Target, a resolvase/invertase-type recombinase catalytic domain-containing protein from Erysipelotrichales: MKQQRAWIHCRVLAESSRNLLNYQEEVLSNLADDNNLKIVGVTKSISSGKNFNSFDMQKLITHIKRHDIDIILVTSRKRISIYDDLYEEFEMLCKMHDVLIISLKDIEDIISNIFSNC

Starting binder, a nanobody: QVQLVESGGGLAQAGGSLRLSCAASGRTFSIIIMAWFRQPPGKEREFVAAGVRYRDSTYYADSVKGRFTISRDNAKNTVYLQMNSLKPEDTAVYYCAALDYALAGGDYRFHYWGQGTQVTVSS

This is the structural model for those sequences.
């Protein structure tokens, strides 16, 4: 069975929140290890989330286009962009290159909706 | 694009045990929830148990808590349902179901279903 290749992406708005980058990386790294994912890269960005111009986001986009990633792990969609339409553009790029974005917050929301009445 | 195959059903005596397996094949990396449902004779299908990939979370129907245990092998894309202390009311067709994260828009439904395996518990 092919081991899936995961990229961990972390983002915070300001240097004062740098410790939250370490938290995001730790949580996502543990998840990848627990699910037998091969971590092939990590980006930790201090940026606004309003565009994709940061060095780390451009690095991630380059690797997406090179087809060396299967999965991108984020704690929430806002790590990629605070704007829904920009996130959707990024998601479409990923789909074009067979990359799945997995958001922990989205998984928690799905679980809540399915199991709220169990 | 994903196939689910159940196995391990059969006949058991009350108080006995059975172990069900559900193997997923195909494009399985986006399957984030695998669950067991059952349909007792003459009744609607009901939730039994679920395990979540990418989190160590399990969920159980009240009627099976403490008696049934779901576990999974992520490398094999397989979930197991260990059914202990079986009762005649556990008699049902047991179905495996899977939720595909890539297809989970907002409907929050299970996208793939197995054909089911019969479990019969006699008194």
């Amino acid at each position: 069975m092919k081991q899936q290749r995961a990229w961990i992406h972390c983002r915070v708005l300001a240097e004062s929140s740098r410790n939250l980058l370490n938290y995001q990386e730790e949580v996502l790294s543990n998840l990848a290890d627990d699910n037998n994912l091969k971590i092939v890269g990590v980006t930790k960005s201090i940026s606004s989330g309003k565009n994709f111009n940061s060095f780390d986001m451009q690095k991630l986009i380059t690797h997406i286009k090179r087809h060396d990633i299967d999965i991108i792990l984020v704690t929430s969609r806002k790590r990629i962009s605070i704007y829904d339409d920009l996130y959707e553009e990024f998601e479409m790029l990923c789909k074009m290159h067979d990359v799945l974005i997995i958001s922990l917050k989205d998984i928690e929301d799905i679980i809540s909706n399915i199991f709220s009445n169990c | 694009q994903v196939q689910l195959v159940e196995s391990g059903g059969g006949l058991a005596q009350a108080g006995g045990s059975l172990r069900l397996s559900c193997a997923a094949s195909g494009r399985t990396f986006s399957i984030i929830i695998m669950a067991w449902f059952r349909q007792p004779p003459g009744k609607e299908r009901e939730f039994v148990a679920a395990g979540v990939r990418y989190r160590d979370s399990t969920y159980y129907a009240d009627s099976v808590k403490g008696r049934f245990t779901i576990s999974r092998d992520n490398a094999k894309n397989t979930v197991y349902l260990q059914m202990n202390s079986l009762k005649p009311e556990d008699t049902a067709v047991y179905y495996c179901a899977a939720l595909d994260y890539a297809l989970a828009g907002g409907d929050y439904r299970f996208h793939y279903w197995g054909q089911g395996t019969q479990v019969t518990v006699s008194s």

The target site combines a helical stretch from Leu104 to Phe115, rich in isoleucine, with strand residues Ile71 and Leu100 to Ser103 and a helix carrying Leu31, Asp34 and Asn35. The binder meets it mainly through its three CDR loops. Numbering is sequential along each chain, rather than following an antibody scheme.

All structures and binding changes here are computational predictions, not observations. Each design is built on and compared with the template, the best binder so far.

## Design 1

Tyr54Asn/Tyr59Leu/Tyr101Gln is predicted to weaken binding greatly. In the template, Tyr54 touches target Leu31, Asn35, Ile102 and Ile107, while Tyr59 covers Ile111 and Phe115. Tyr101 lies against target Leu100, Ile102, Ile107 and Ile110 and hydrogen-bonds to Asp106 and the Ser103 backbone. Without these rings no reliable pose emerges, probably because too much nonpolar packing is lost.

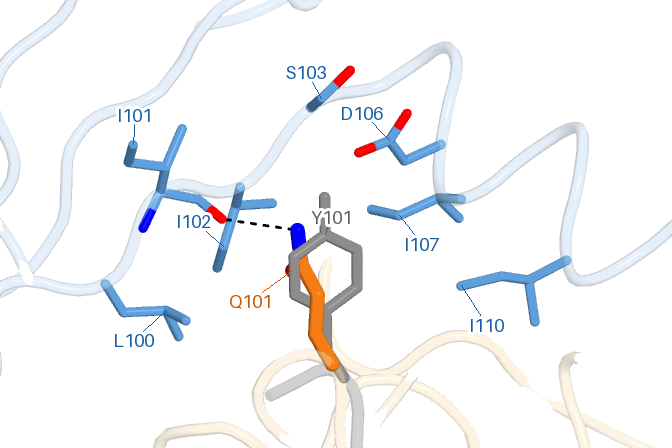
Tyr101Gln near target Ile102, Ser103 and Asp106, with the old side chain gray, the new one orange and target residues blue. Only one of the repeated predictions is pictured each time, with dashes for its possible hydrogen bonds; only those that persist from model to model count as bonds in the text.

## Design 2

The complex with Arg53Val/Tyr101Phe/Ala102Ser is likely looser than the template's. Phe101 retains most packing but lacks the hydroxyl, and the hydrogen bonds to target Ser103 and Asp106 disappear. Val53 only grazes target Asn35, while position 102 stays marginal.

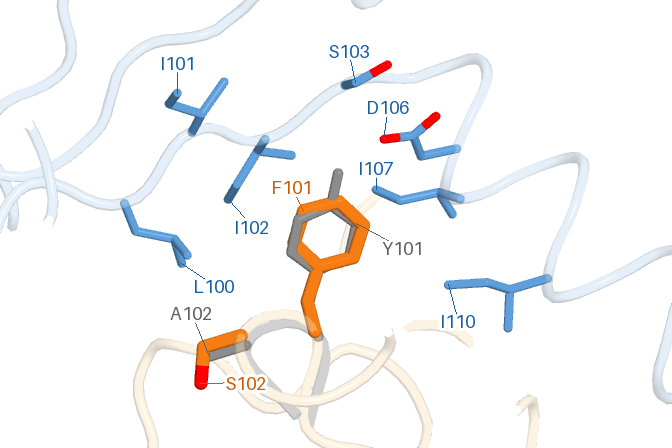
Tyr101Phe/Ala102Ser beside target Leu100, Ser103 and Asp106.

## Design 3

For Tyr54Lys/Leu99Ile, the prediction is that binding deteriorates sharply. Lys54 merely brushes target Leu31, Leu104 and Glu108, suggesting that a flexible, charged chain replaces the ring poorly. In CDR3, Ile99 trades target Ile110 for Ile114.

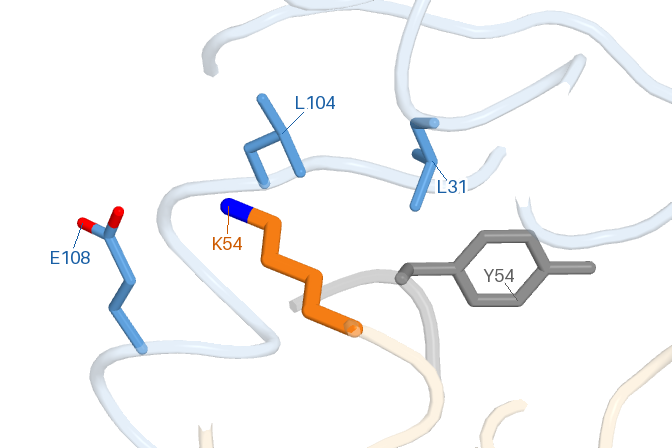
Tyr54Lys near target Leu31, Leu104 and Glu108, with the old binder laid onto the new pose.

## Design 4

Swapped into the template, Phe29Tyr/Tyr108His/Phe110Ala impairs predicted binding. Tyr29 keeps target Gln4, Ile71 and Leu100, and His108 keeps its neighbors while adding a hydrogen bond to target Asn113. Binder position 110 makes no stable contact either way, so the contacts leave the decline unexplained.

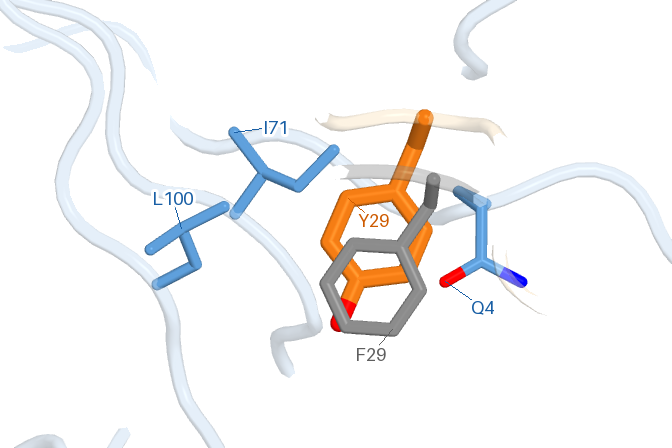
Phe29Tyr beside target Gln4, Ile71 and Leu100.

## Design 5

Val52Ile/Arg53Ala/Ala102Ser is predicted to leave binding about unchanged. Ile52 meets target Ile111 as valine does, Ala53 nearly loses Asn35, and Ser102 hardly reaches Leu100. Since shortening Arg53 and adding Ser102 are tolerated here, Tyr101Phe becomes the likeliest cause of the loss in design 2.

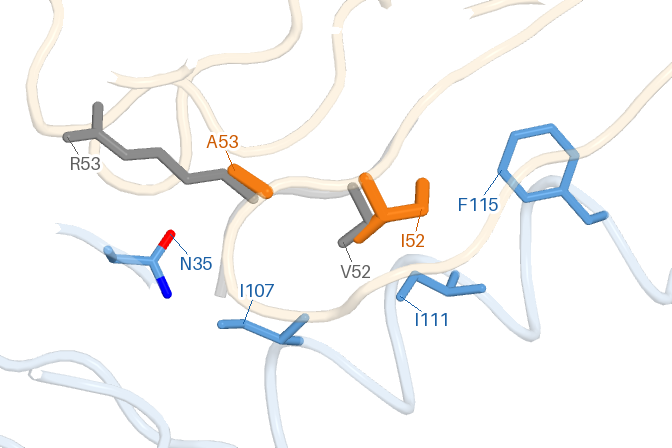
Val52Ile/Arg53Ala near target Asn35 and Ile111.

## Design 6

The complex with Ile32Phe/Ile33Leu/Leu99Phe is likely tighter. In CDR1, Phe32 extends beyond target Ile107 to Asn35 and Ile102, and Leu33 settles against Phe115. Phe99 reaches target Ile114 as well as Ile110. Binder Tyr54 leaves Asn35 for Leu104 and a hydrogen bond to Glu108. Fuller coverage of nonpolar surface plausibly explains the gain, though no single mutation can be credited. This design becomes the template.

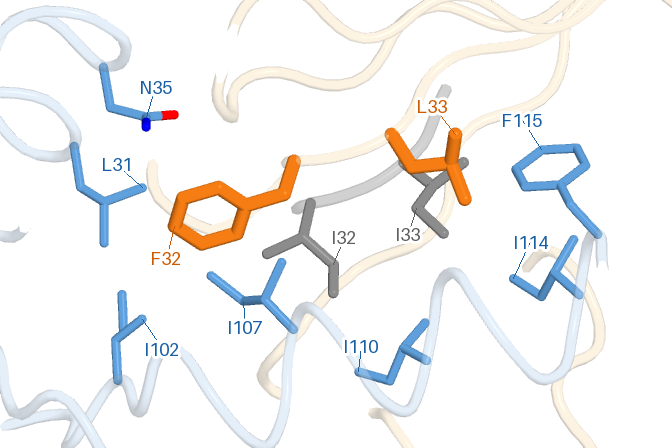
Ile32Phe/Ile33Leu among target Asn35, Ile102, Ile107 and Phe115.

## Design 7

With Phe32Tyr/Tyr59Phe/Ala102Glu, predicted binding deteriorates sharply. Tyr32 loses target Asn35, as does binder Arg53, whereas Phe59 and Glu102 keep their predecessors' partners. A hydroxyl beside target Ile102 and Ile107, or a charge against Leu100, may be costly to shield from water.

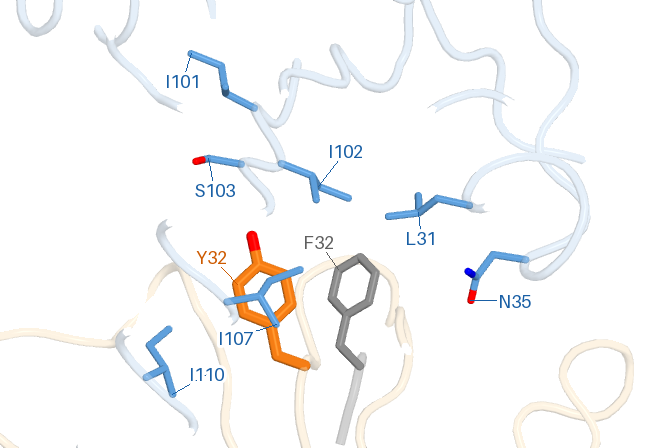
Phe32Tyr near target Asn35, Ile102 and Ile107.

## Design 8

Introducing Leu33Asp/Ala102Asp severely impairs predicted binding, and no dependable pose remains. The template residues rest on target Phe115 and Leu100, respectively, nonpolar partners that cannot compensate a carboxylate for losing water.

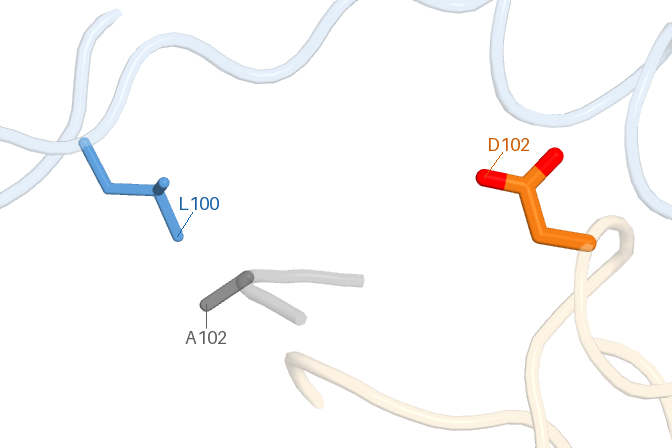
Ala102Asp beside target Leu100, with the variant laid onto the template's pose.

## Design 9

Phe99Thr/Tyr101Ser/Phe110Tyr is predicted to weaken binding. Ser101 loses tyrosine's hydrogen bonds and most of its packing, and Thr99 keeps target Ile110 but not Ile114. Tyr110 reaches target Asn117, yet the pose shifts and binder Leu33 and Ala50 leave Phe115. Serine seems too short to hold CDR3 in place.

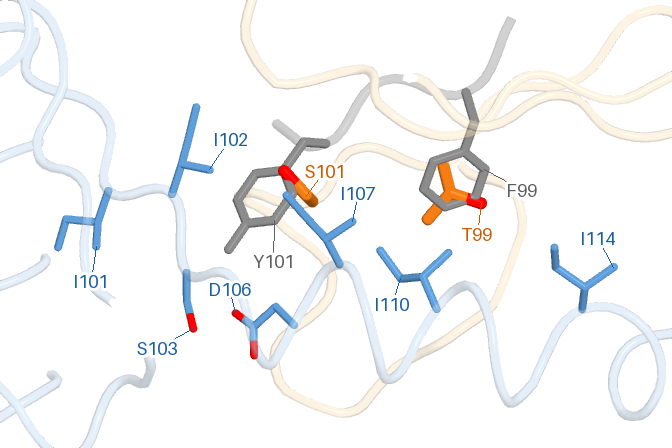
Tyr101Ser/Phe99Thr near target Asp106, Ile110 and Ile114.

## Design 10

The complex with Arg53Val/Phe99Ile/Tyr101Phe is likely much looser. Val53 loses the backbone hydrogen bond that Arg53 makes to target Asn35 in this template, and Ile99 scarcely meets Ile110 and Ile114. Phe101 retains only target Ile107 and Ile110, again suggesting that the hydroxyl helps seat the ring.

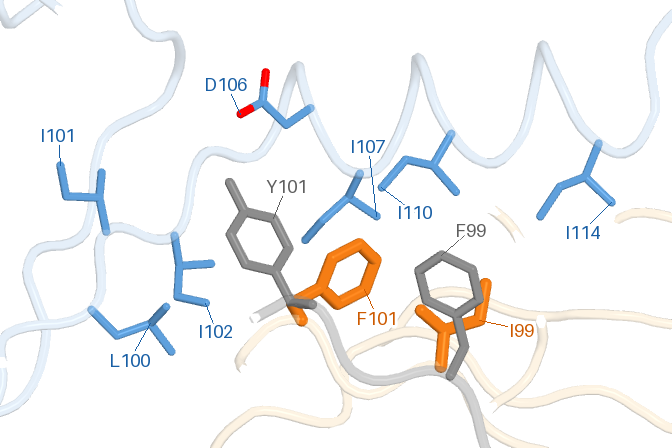
Tyr101Phe/Phe99Ile near target Asp106, Ile107, Ile110 and Ile114.

## Design 11

For Phe29Leu/Tyr101Ser, predicted binding deteriorates. Leu29 preserves the contacts with target Gln4, Ile71 and Leu100. Ser101, the more likely cause, forfeits the hydrogen bonds and only skims target Ile102 and Ile110, while neighboring Ala102 leaves Leu100.

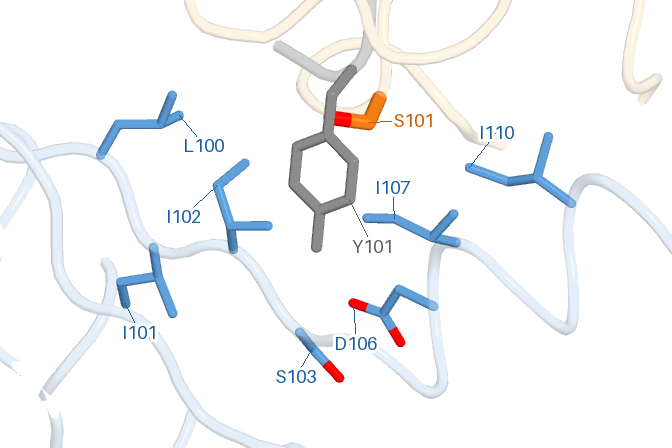
Tyr101Ser near target Ile102, Ser103, Asp106 and Ile110.

## Design 12

Placed in the template, Phe32Tyr/Val52Ser/Phe99Asp greatly impairs predicted binding. Tyr32 moves from target Asn35 and Ile102 toward Ile110 and Ile111. Ser52 nearly loses target Ile111, and Asp99 leaves Ile110 and only brushes Ile114. Each mutation adds polarity opposite isoleucines, a probable mismatch.

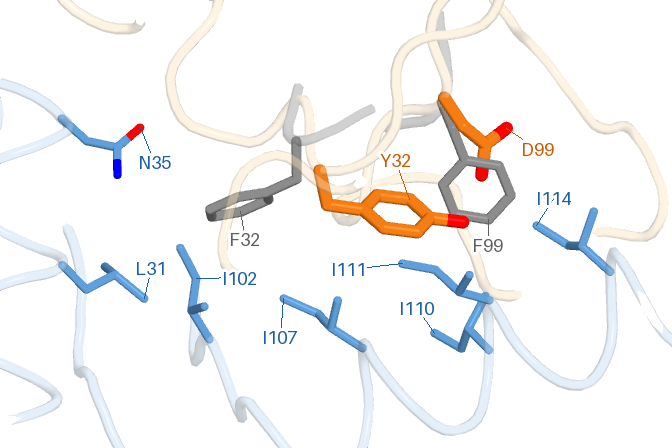
Phe32Tyr/Phe99Asp near target Ile107, Ile110, Ile111 and Ile114.

## Design 13

Phe29Tyr/Tyr108Arg is predicted to leave binding essentially unchanged. Tyr29 gives up target Leu100, and Arg108 leaves Ile110 and Ile114 while hydrogen-bonding to the Asn113 backbone. The backbones of binder residues 29 and 31 now bond to target Asn35, and Arg55 gains a salt bridge to Glu108. These gains may offset the losses.

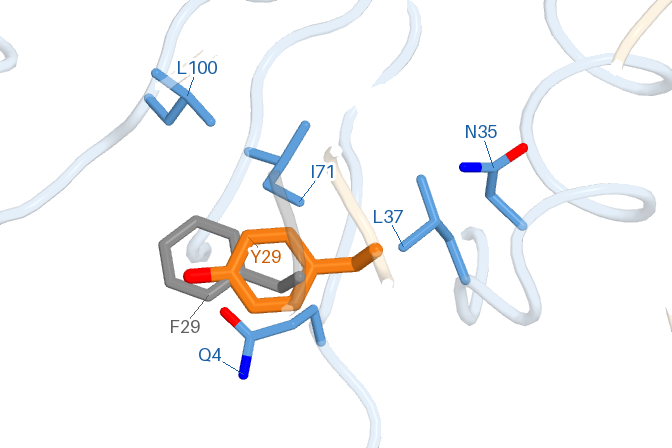
Phe29Tyr near target Gln4, Asn35, Ile71 and Leu100.

## Design 14

The complex with Phe99Gln/Tyr108Met is likely tighter. Local contacts do not explain this: Gln99 keeps only target Ile110, and Met108 has no lasting contact where tyrosine met Ile110, Asn113 and Ile114.

Elsewhere, the backbones of binder Phe29 and Ile31 take over from Arg53 in bonding to target Asn35, Arg55 pairs with Glu108, and binder Asp56 escapes the like charge of target Asp34. These shifts may help, but similar ones bring no net gain in design 13. This design becomes the template.

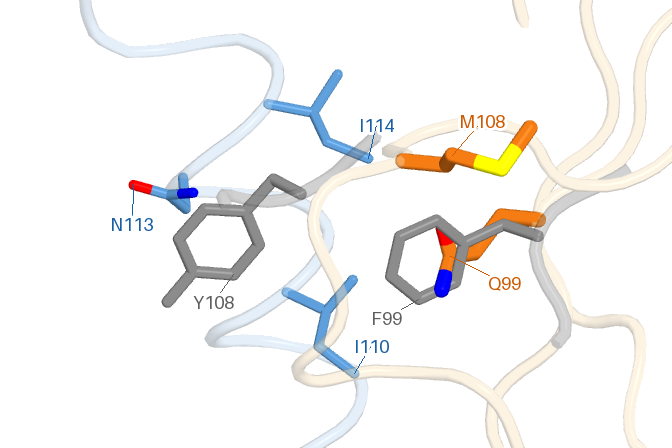
Phe99Gln/Tyr108Met near target Ile110, Asn113 and Ile114.

## Design 15

With Phe32Gln/Arg55Pro/Tyr59Val, predicted binding deteriorates sharply and no credible pose is found. The mutations remove the ring lying against target Leu31, Asn35, Ile102 and Ile107, the salt bridge to Glu108, and the ring covering Ile111 and Phe115. Proline may also distort CDR2.

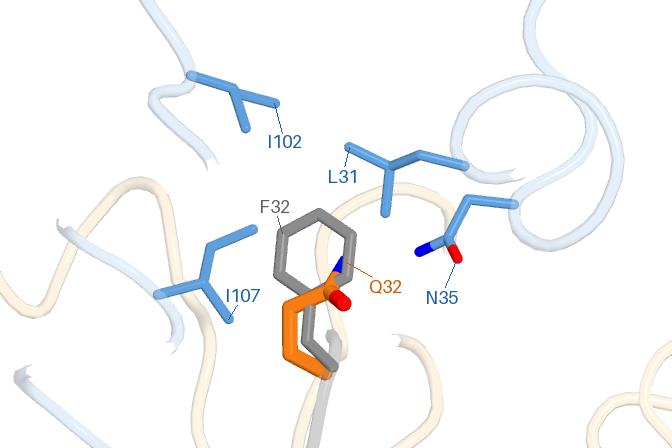
Phe32Gln near target Leu31, Asn35, Ile102 and Ile107, with the variant laid onto the template's pose.

## Design 16

Adding Phe29Met/Tyr54Leu/Tyr59Phe greatly impairs predicted binding. Met29 loses target Ile71 and the bond to Asn35. Leu54 exchanges target Leu104 and the Glu108 hydrogen bond for Asn35 and Ile102, while Phe59 adds Ile114. The pose shifts and binder Phe32 loses Leu31 and Asn35, so the new contacts apparently cannot repay the disruption of CDR1.

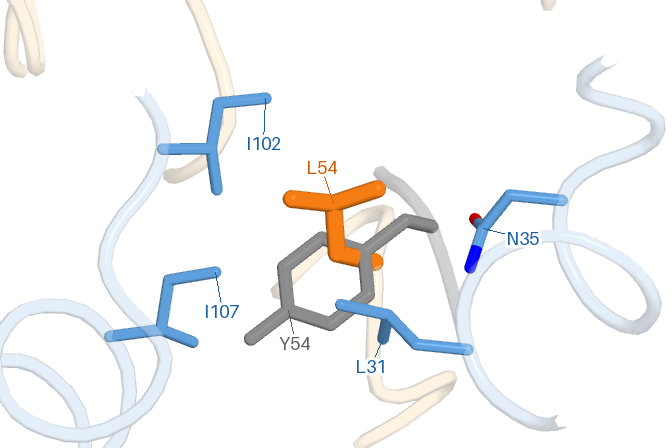
Tyr54Leu among target Leu31, Asn35, Ile102 and Ile107, with the old binder laid onto the new pose.

## Design 17

Thr28Arg/Phe32Leu/Tyr59Thr is predicted to weaken binding greatly. Leu32 abandons phenylalanine's partners for target Ile110, Thr59 keeps only Phe115, and Arg28 finds no stable partner where threonine grazed Asn35. The pose shifts and CDR1 loses its backbone bonds to Asn35, suggesting that the larger rings help position the binder.

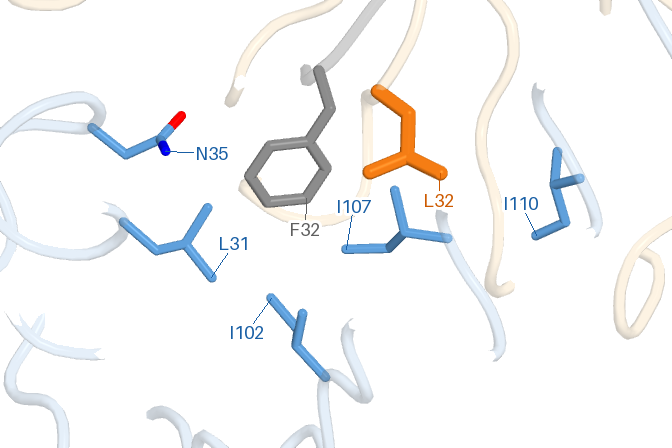
Phe32Leu near target Leu31, Asn35, Ile102, Ile107 and Ile110.

## Design 18

The complex with Arg27Tyr/Phe29Pro/Phe32Leu is likely much looser. Tyr27 gains packing against target Met1, and Pro29 keeps Gln4 and Ile71, but both CDR1 backbone bonds to Asn35 vanish. Leu32 touches only target Ile107 and Ile110, again seeming unable to span the surface that phenylalanine covers.

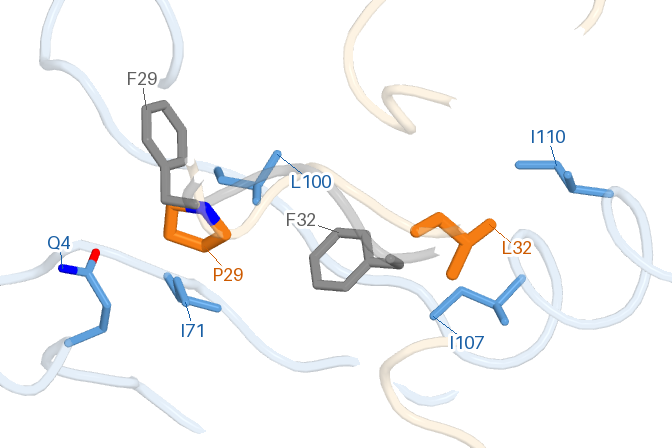
Phe29Pro/Phe32Leu near target Gln4, Ile71, Ile107 and Ile110, with the old binder laid onto the new pose.

## What the target wants

The best binder is design 14, which carries Ile32Phe/Ile33Leu/Leu99Gln/Tyr108Met relative to the start. It has a confidently modelled interface and is predicted to bind far better than the starting nanobody.

Final sequence: QVQLVESGGGLAQAGGSLRLSCAASGRTFSIFLMAWFRQPPGKEREFVAAGVRYRDSTYYADSVKGRFTISRDNAKNTVYLQMNSLKPEDTAVYYCAAQDYALAGGDMRFHYWGQGTQVTVSS

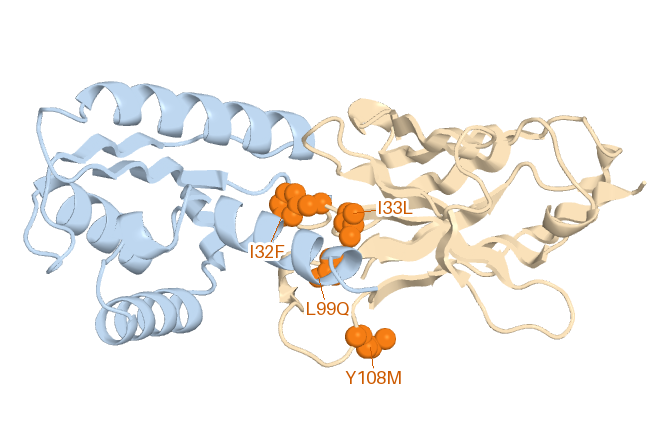
The final complex, with the target pale blue, the binder pale orange and side chains that differ from the start as orange spheres.

Because the mutations come in groups, preferences at single positions are inferences. The predictions favor aromatic rings over the target's nonpolar surface: Phe32 against Leu31, Ile102 and Ile107, and Tyr59 over Ile111 and Phe115. They favor tyrosine where a ring can also hydrogen-bond, with Tyr54 reaching target Glu108 and Tyr101 reaching the strand backbone at Ser103.

Around this core, the favored binder has nonpolar residues at 33 and 52 facing target Ile111 and Phe115, Arg55 paired with Glu108, and a CDR1 backbone bonded to Asn35. Binder positions 53 and 108 look more tolerant, 29 can accept tyrosine, and 99 needs no ring, since glutamine serves there.

The predictions argue against replacing Phe32, even with tyrosine, against shrinking Tyr54, Tyr59 or Tyr101, and against placing acidic residues at binder positions 33, 99 or 102, where they face nonpolar side chains.